Design review of a minibinder against a Bacillota RNA pyrophosphohydrolase

Target, RNA pyrophosphohydrolase: MFIRKSARALLINSENKILLFKFKFPEIQGEKVLWVTPGGGVEEHETFEQALKRELFEETGLVFNSIGSWVWTKEVIFNGTKGDFISYERYYLVKSNNVDISFENMTLNEVRTLNGFKWWSIDELLSSSEEFFTQQVGKLLLEIILGSLPNSPINIC

Starting design, a 94-residue minibinder: EEENYVVIFPLKGGIIINAAIDKDDYELIKDAREKIADLDEDEEPSEEDVQAVLDAMKEVYEKKYGEPYEADDEAEFYRMYNNGNSGNFLRPIR

In silico complex, binder last:
Amino acid sequence: MFIRKSARALLINSENKILLFKFKFPEIQGEKVLWVTPGGGVEEHETFEQALKRELFEETGLVFNSIGSWVWTKEVIFNGTKGDFISYERYYLVKSNNVDISFENMTLNEVRTLNGFKWWSIDELLSSSEEFFTQQVGKLLLEIILGSLPNSPINIC
Amino acid sequence: EEENYVVIFPLKGGIIINAAIDKDDYELIKDAREKIADLDEDEEPSEEDVQAVLDAMKEVYEKKYGEPYEADDEAEFYRMYNNGNSGNFLRPIR
């Protein structure tokens, strides 16, 4: 079974807001809109952290010399017509005081699929009716902000 | 006709839309923005100059999406323009 690896950032600013992108992607039953973290696929010769630094530069223009703790794992099995594969994502805590992000490296396709972004407060995450990459993003992020980091990455769904 | 440019639309609620637009729409916003694009960091644009940019953006947004442009707070909006020394807000697609 093939494993598709991705590195994701819980990119948090000095106001404890998290950056999420509004992502449109196709499904069998039509388009789905989902708020997702910055990040993307790990290339064959990259570590998760190397991939995350590259993806953050591509998607936000921000440069990071170091990545924070790996705090969450999301693993989903997809059953496809050409065989099953595992989507395996690692989420890293990343802090930035710079809220001005750059899209200079986005292509036309990226502009069309990343159909917006927002810095979300925890209160907004807890009260929103929007669909997020995990429905418990507000609760889990609040625990991190309050200093309740787990001893090892937790599995999210 | 071709959408070779990008503009950022700040909406109420802190949502930022990245929109592909054509050259005519790009020029409309660019022309309106020129009065505030050259201001020093200590200078504030007039309310009239800010409104001119908002009107241009409203025209482009409503043409593209067919719905009202509910722009973000006026102060946040013009801060984005004052930070626009980069090509991030309104630019050609590479």

The site on the target included a loop from Asp100 to Leu108, the helical residues Val111 and Arg112, and a strand from Asn115 to Lys118, with Lys22 and Trp35 nearby. All structures and changes in binding were computed, and none was measured in the lab.

Mutant 1. Binder glutamate 76 was changed to lysine and asparagine 88 to aspartate, and the predicted strength of binding grew. The starting design could not be placed reliably on the target, so there were no earlier contacts to compare. Both positions lay in loops. Asp88 hydrogen-bonded to target Ser102, though close to the like charge of Glu104, while Lys76 made no consistent contact. Neither substitution could be credited alone, and both were carried forward.

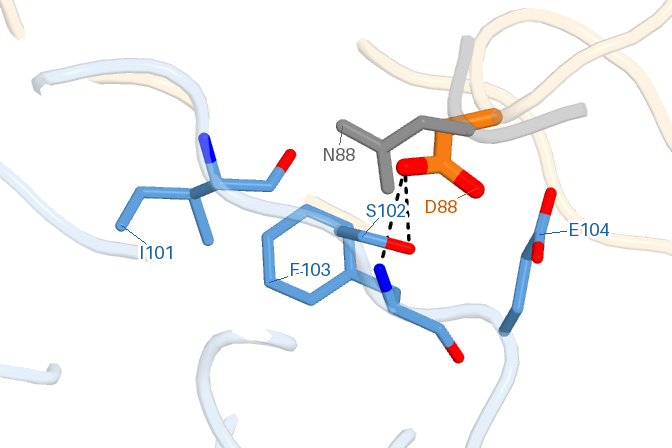
Asparagine 88 to aspartate near target Ser102 and Glu104, with the old side chain in gray, the new one in orange and target residues in blue. The close-ups each come from a single predicted structure, whose polar contacts are dashed; the text follows the consensus of the predictions, so the two can differ.

Mutant 2. After isoleucine 8 to tryptophan and arginine 91 to valine, the binder's modelled engagement of the target waned. Ile8, in the first strand, had rested against target Phe103, and the loop residue Arg91 had hydrogen-bonded to that residue's backbone. The mutant had no reliable pose and was dropped. The indole may have been too bulky, or valine's lack of a side-chain donor may have mattered, but the effects were not separated.

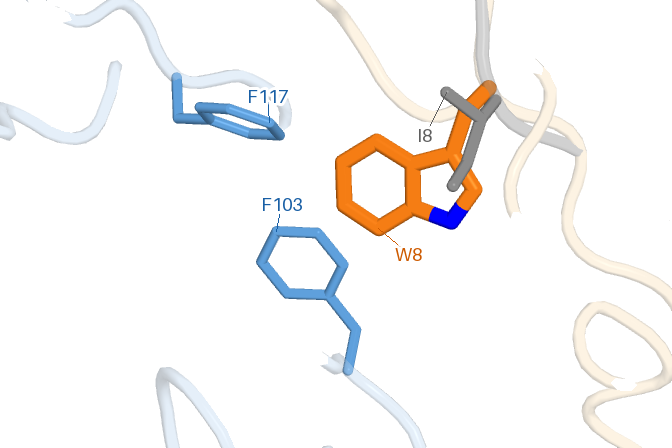
Isoleucine 8 to tryptophan, with target Phe103 and Phe117.

Mutant 3. With asparagine 18 to aspartate, the binder was predicted to hold the target far less firmly. Asn18, in the second strand, had lain against target Phe103 and Asn115 and shared a backbone hydrogen bond with the latter. No dependable pose remained, and Asn18 was kept. Aspartate has nearly the same shape as asparagine, so the likely cost was a negative charge partly buried beside an aromatic ring.

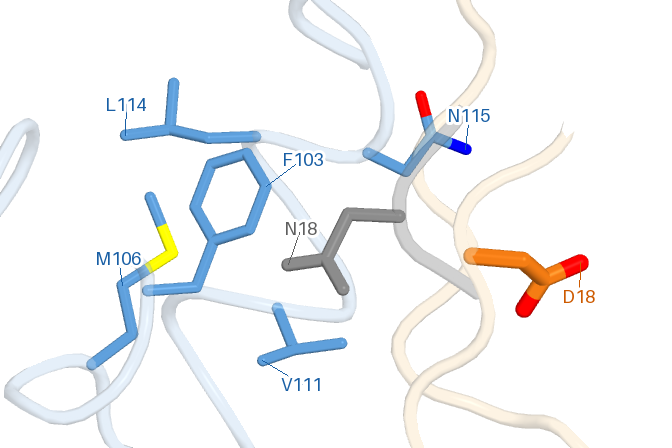
Asparagine 18 to aspartate, laid onto the earlier design's pose, with target Phe103, Met106 and Asn115.

Mutant 4. Once alanine 20 to serine was introduced, the computed interaction weakened sharply. Ala20, farther along the binder's second strand, had only grazed target Leu108 and Val111, yet the mutant could not be placed with confidence. A hydroxyl may have been unwelcome beside these aliphatic side chains, although such light contacts hardly explained so large a loss. Alanine stayed.

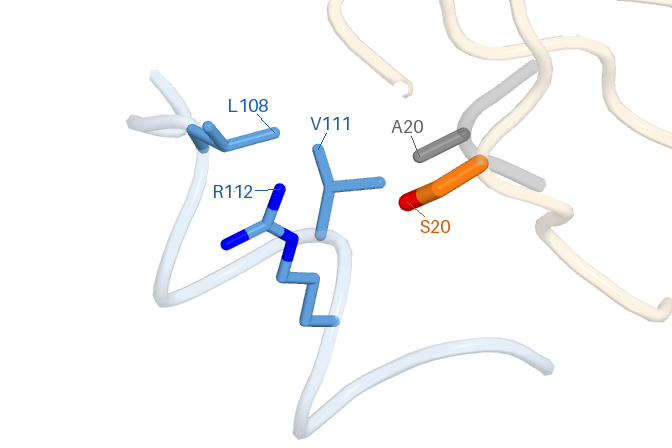
Alanine 20 to serine, laid onto the earlier design's pose, with target Leu108, Val111 and Arg112.

Mutant 5. Under arginine 91 to tyrosine, the binder's predicted affinity moved downward. Arg91 had donated a hydrogen bond to the backbone of target Phe103, and with tyrosine the pose became uncertain. A rigid phenol may have been unable to reach a carbonyl that the long, flexible arginine found at this stage. The substitution was discarded.

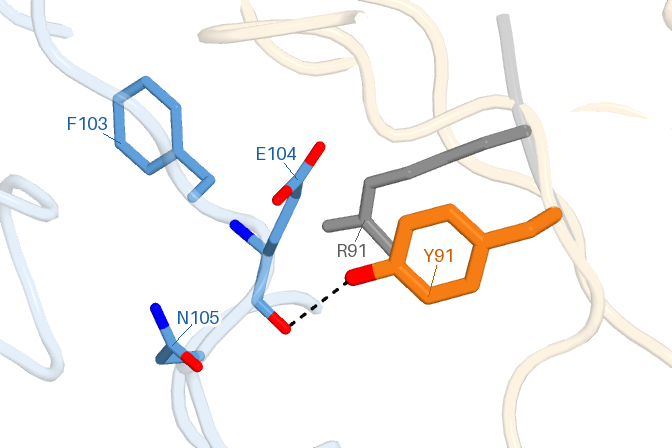
Arginine 91 to tyrosine, with target Phe103, Glu104 and Asn105.

Mutant 6. For the arginine 91 to methionine mutant, the predicted strength of binding shrank greatly. Methionine offered much of arginine's length and flexibility but no side-chain donor for the backbone of target Phe103, and no reliable pose emerged. This suggested that the charged, hydrogen-bonding tip was what counted in this version of the binder. Arg91 was retained.

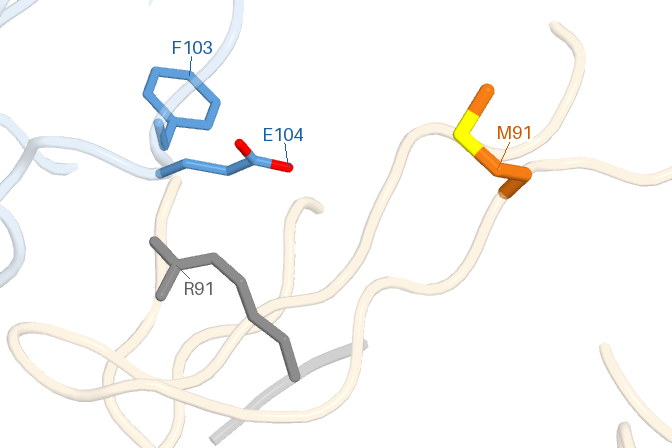
Arginine 91 to methionine, laid onto the earlier design's pose, with target Phe103 and Glu104.

Mutant 7. Modelled engagement of the target by the asparagine 18 to isoleucine mutant intensified. The backbone hydrogen bond to target Asn115 survived, and where Asn18 had met Phe103 and Asn115, Ile18 nestled against target Met106, Val111, Gly116 and Phe117. Isoleucine is nonpolar and its branched side chain favors strands, so it probably suited both this greasy patch and the binder's own fold. This became the best design so far.

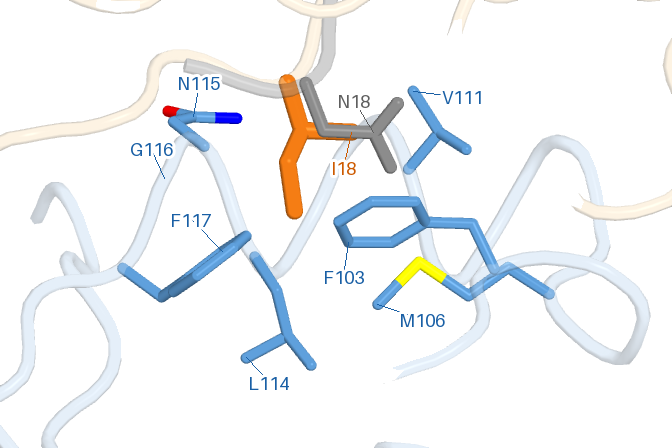
Asparagine 18 to isoleucine, with target Met106, Val111, Asn115, Gly116 and Phe117.

Mutant 8. With glycine 87 to serine, the binder was predicted to hold the target about as firmly as before. Neither residue made lasting contact from this loop position. A hydrogen bond appeared elsewhere, between binder Arg94 and target Asn105, but brought no evident benefit, and glycine was kept.

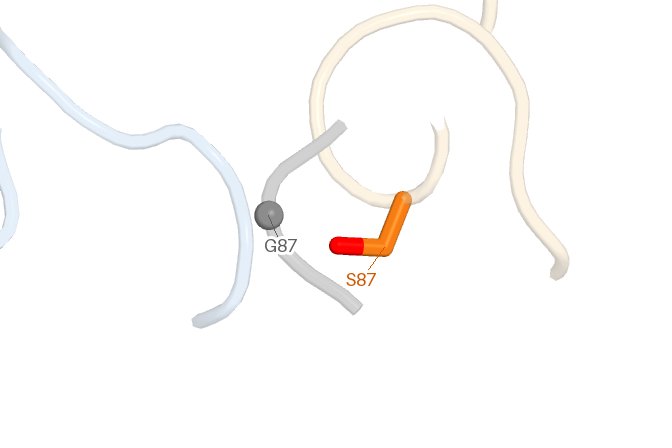
Glycine 87 to serine, with the old binder laid onto the new pose and no target residue close enough to draw.

Mutant 9. Once isoleucine 18 to glutamine was introduced, the computed interaction weakened. Gln18 preserved the backbone bond to target Asn115 and leaned on Phe103, but gave up isoleucine's packing with Met106, Val111, Gly116 and Phe117. Its contacts resembled those of the original asparagine, supporting the inference that this patch preferred hydrocarbon to a polar amide. Ile18 stayed.

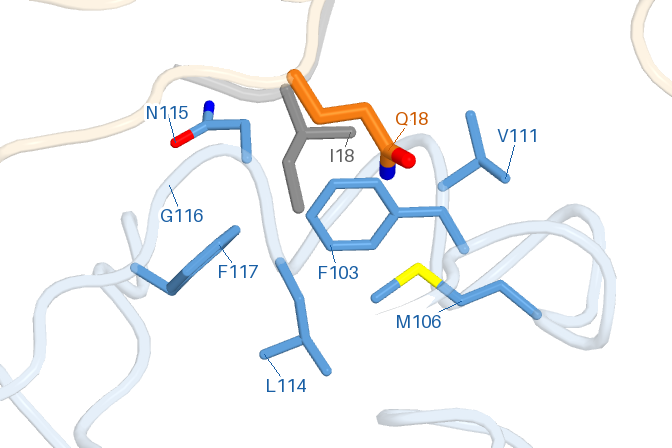
Isoleucine 18 to glutamine, with target Phe103, Met106, Val111, Asn115 and Phe117.

Mutant 10. Under isoleucine 15 to glutamate and isoleucine 16 to asparagine, both in the binder's second strand, predicted affinity moved upward. Ile15 had lain against target Trp35 and Lys118, whereas Glu15 kept the Trp35 contact and formed a salt bridge with Lys22. Asn16 retained its predecessor's packing and backbone pairing with target Phe117 and added a hydrogen bond to that residue's backbone. Elsewhere, binder Ile8 gained contact with Phe117, and binder Ile18 lost touch with Met106. Each new polar group had found a partner, which plausibly explained the gain, though their shares were unknown. Both were carried forward.

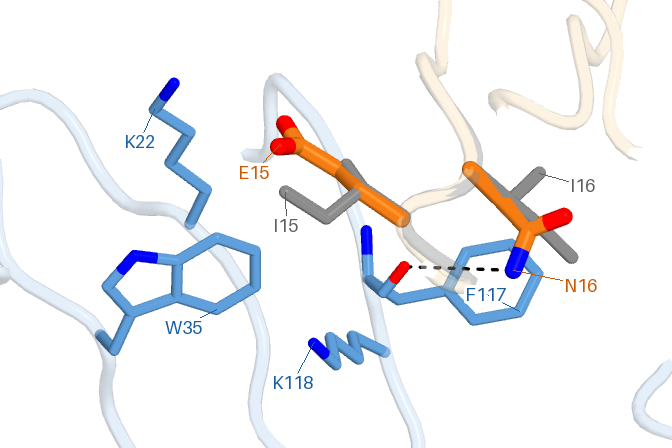
Isoleucine 15 to glutamate and isoleucine 16 to asparagine, with target Lys22, Trp35, Phe117 and Lys118.

Mutant 11. For the mutant combining glutamate 3 to leucine with arginine 91 to tyrosine, the predicted strength of binding persisted at about the same level. The binder's loop residue Glu3 had brushed target Leu108 and Arg112, and in a shifted pose Leu3 brushed only Arg112. Arg91 by now merely skimmed target Glu104, and Tyr91 had no regular partner. Tyrosine may have been tolerated here, unlike in mutant 5, because arginine no longer had a hydrogen bond to lose, though compensation by Leu3 was not excluded. Neither substitution was kept.

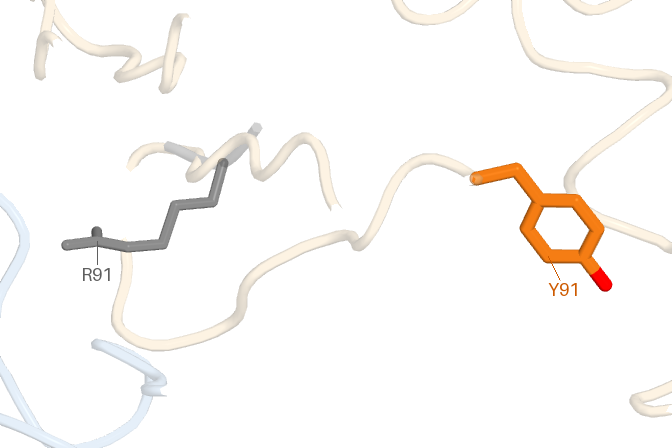
Arginine 91 to tyrosine, with the old binder laid onto the new pose and no target residue near enough to show.

Mutant 12. After glycine 13 to tryptophan and isoleucine 18 to tryptophan, modelled engagement of the target waned. Binder Trp13 kept glycine's backbone hydrogen bond to target Lys118. Trp18 kept all of isoleucine's partners, also reached target Phe21, Met106 and Val111, and hydrogen-bonded to the backbones of Val111 and Leu114. However, binder Asn16 lost its added bond to target Phe117, and binder Asp88 came near the like charge of Glu104. The large ring may have won its contacts at a neighbor's expense, or the loop may have needed glycine's flexibility. The pair was dropped.

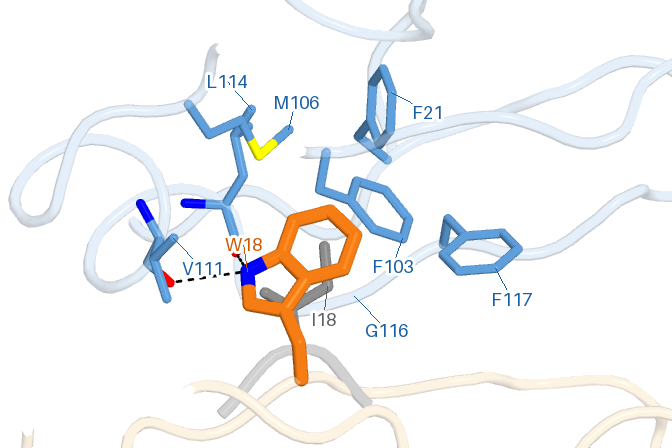
Isoleucine 18 to tryptophan, with target Phe21, Phe103, Met106, Val111, Leu114 and Phe117.

Mutant 13. With arginine 79 to phenylalanine, the binder was expected to hold the target about as firmly as the best design so far. Neither side chain touched the target consistently from this loop, which probably explained why trading a charge for a ring mattered so little. Arg79 remained.

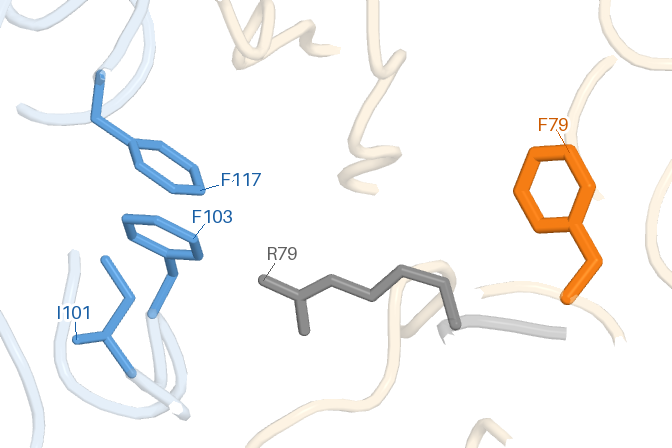
Arginine 79 to phenylalanine, with target Ile101, Phe103 and Phe117.

Mutant 14. Once isoleucine 8 to leucine and glutamate 15 to methionine were introduced, the computed interaction weakened. Leu8 met the same target rings as Ile8, Phe103 and Phe117. Met15 still lay against target Trp35 but could not form the salt bridge to Lys22, and the pose shifted. The missing charge pair was the most visible explanation, although leucine's different branching could have contributed. Neither substitution was adopted.

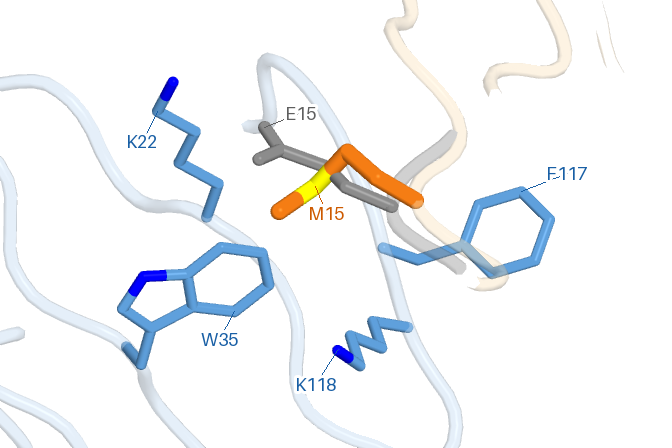
Glutamate 15 to methionine, with target Lys22, Trp35, Phe117 and Lys118.

Mutant 15. Under aspartate 88 to asparagine, which restored the starting residue, predicted affinity moved upward. Asp88 had no persistent contact by this stage, and Asn88 only grazed target Thr107 and Leu108. The larger changes lay elsewhere: binder Arg79 hydrogen-bonded to the backbone of target Ile101, while binder Phe89 and Leu90 settled against target Asn105 and Leu108, respectively. Removing a charge that had at times approached target Glu104 may have let the binder's loop sit closer. This became the best design so far, leaving only Lys76 from mutant 1.

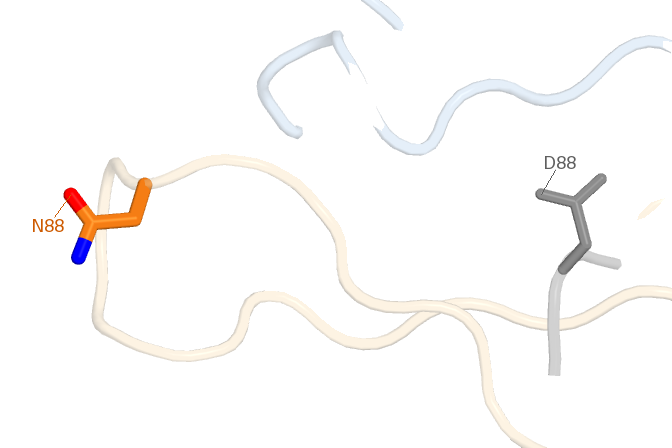
Aspartate 88 to asparagine, with the old binder laid onto the new pose and no target residue within drawing range.

Mutant 16. For the mutant combining glutamate 15 to asparagine with arginine 79 to tyrosine, the predicted strength of binding shrank. The shorter Asn15 lost the salt bridge to target Lys22 and only skimmed Trp35, Phe117 and Lys118. Arg79 had by now formed a salt bridge with target Asp100, which Tyr79 gave up while packing against Ile101 and Ser102 and hydrogen-bonding to their backbones. The pose shifted, binder Phe89 left target Asn105 and Thr107, and binder Leu90 lost its backbone pairing with Met106. Losing either charge pair could have been responsible, and the mutant was set aside.

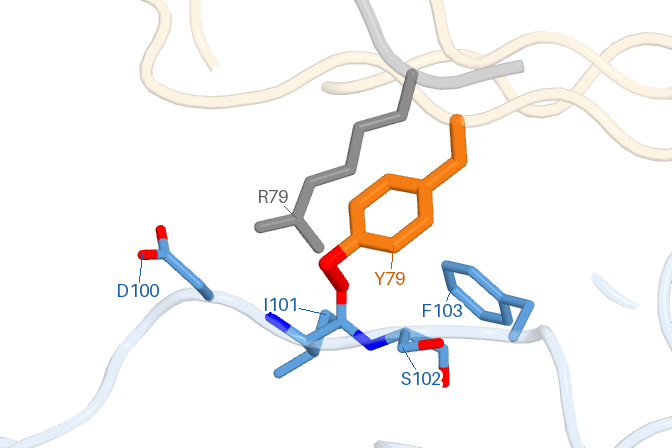
Arginine 79 to tyrosine, with target Asp100, Ile101, Ser102 and Phe103.

Mutant 17. After glycine 14 to tyrosine and glutamate 15 to tryptophan, modelled engagement of the target waned steeply. Tyr14, like the glycine, made only glancing contact with target Phe117 and Lys118. Trp15 spread across target Trp35, Lys118 and Glu130 but forfeited the Lys22 salt bridge. Binder Tyr78 gained contact with Phe117, while binder Arg79 lost its bond to target Ile101 and binder Pro92 its packing on Glu104. The lost charge or crowding from adjacent bulky rings may have been to blame, and neither substitution was kept.

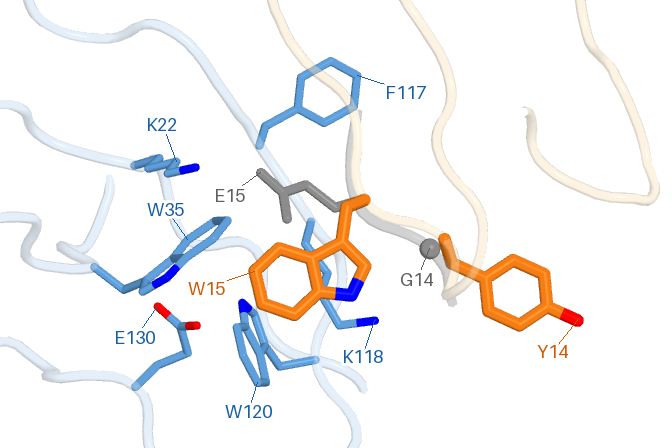
Glycine 14 to tyrosine and glutamate 15 to tryptophan, with target Lys22, Trp35, Phe117, Lys118 and Glu130.

The best design overall was mutant 15: EEENYVVIFPLKGGENIIAAIDKDDYELIKDAREKIADLDEDEEPSEEDVQAVLDAMKEVYEKKYGEPYEADDEAKFYRMYNNGNSGNFLRPIR

It differed from the start at Glu15, Asn16, Ile18 and Lys76. Its interface was modelled with confidence, and it was predicted to bind far better than the starting design.

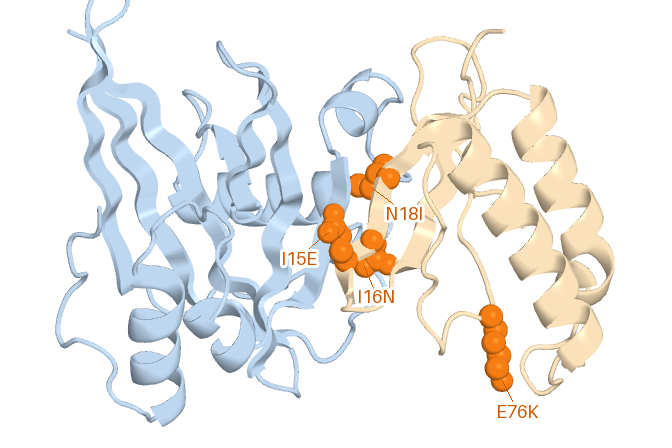
The whole final complex, with the target in pale blue, the binder in pale orange and side chains that differ from the start as orange spheres.

The predictions favored a binder strand paired with the backbone of target Asn115 and Phe117, with side chains matched to their surroundings. At binder position 18 they favored a medium-sized, branched hydrophobic residue facing target Phe103, Leu114 and Phe117, with binder Ile8 covering the same aromatic rings. At positions 15 and 16 they favored, as a pair, a glutamate reaching target Lys22 beside Trp35 and an asparagine bonding to the Phe117 backbone. Along the target's loop, the favored design placed Arg79 at Asp100, Tyr81 at Phe103, and Phe89 and Leu90 across Asn105 to Leu108, with a neutral asparagine at binder position 88.

The predictions disfavored an acid or amide at binder position 18 and serine in place of Ala20. Every mutant that gave up Glu15 also fared worse, as did those with large aromatics at positions 8, 13, 14 or 18, though all of these carried paired substitutions. Replacing Arg91 was disfavored while it bonded to the target's backbone. Overall, the predictions favored snug nonpolar packing and well-partnered polar groups over bulk that merely touched more of the target.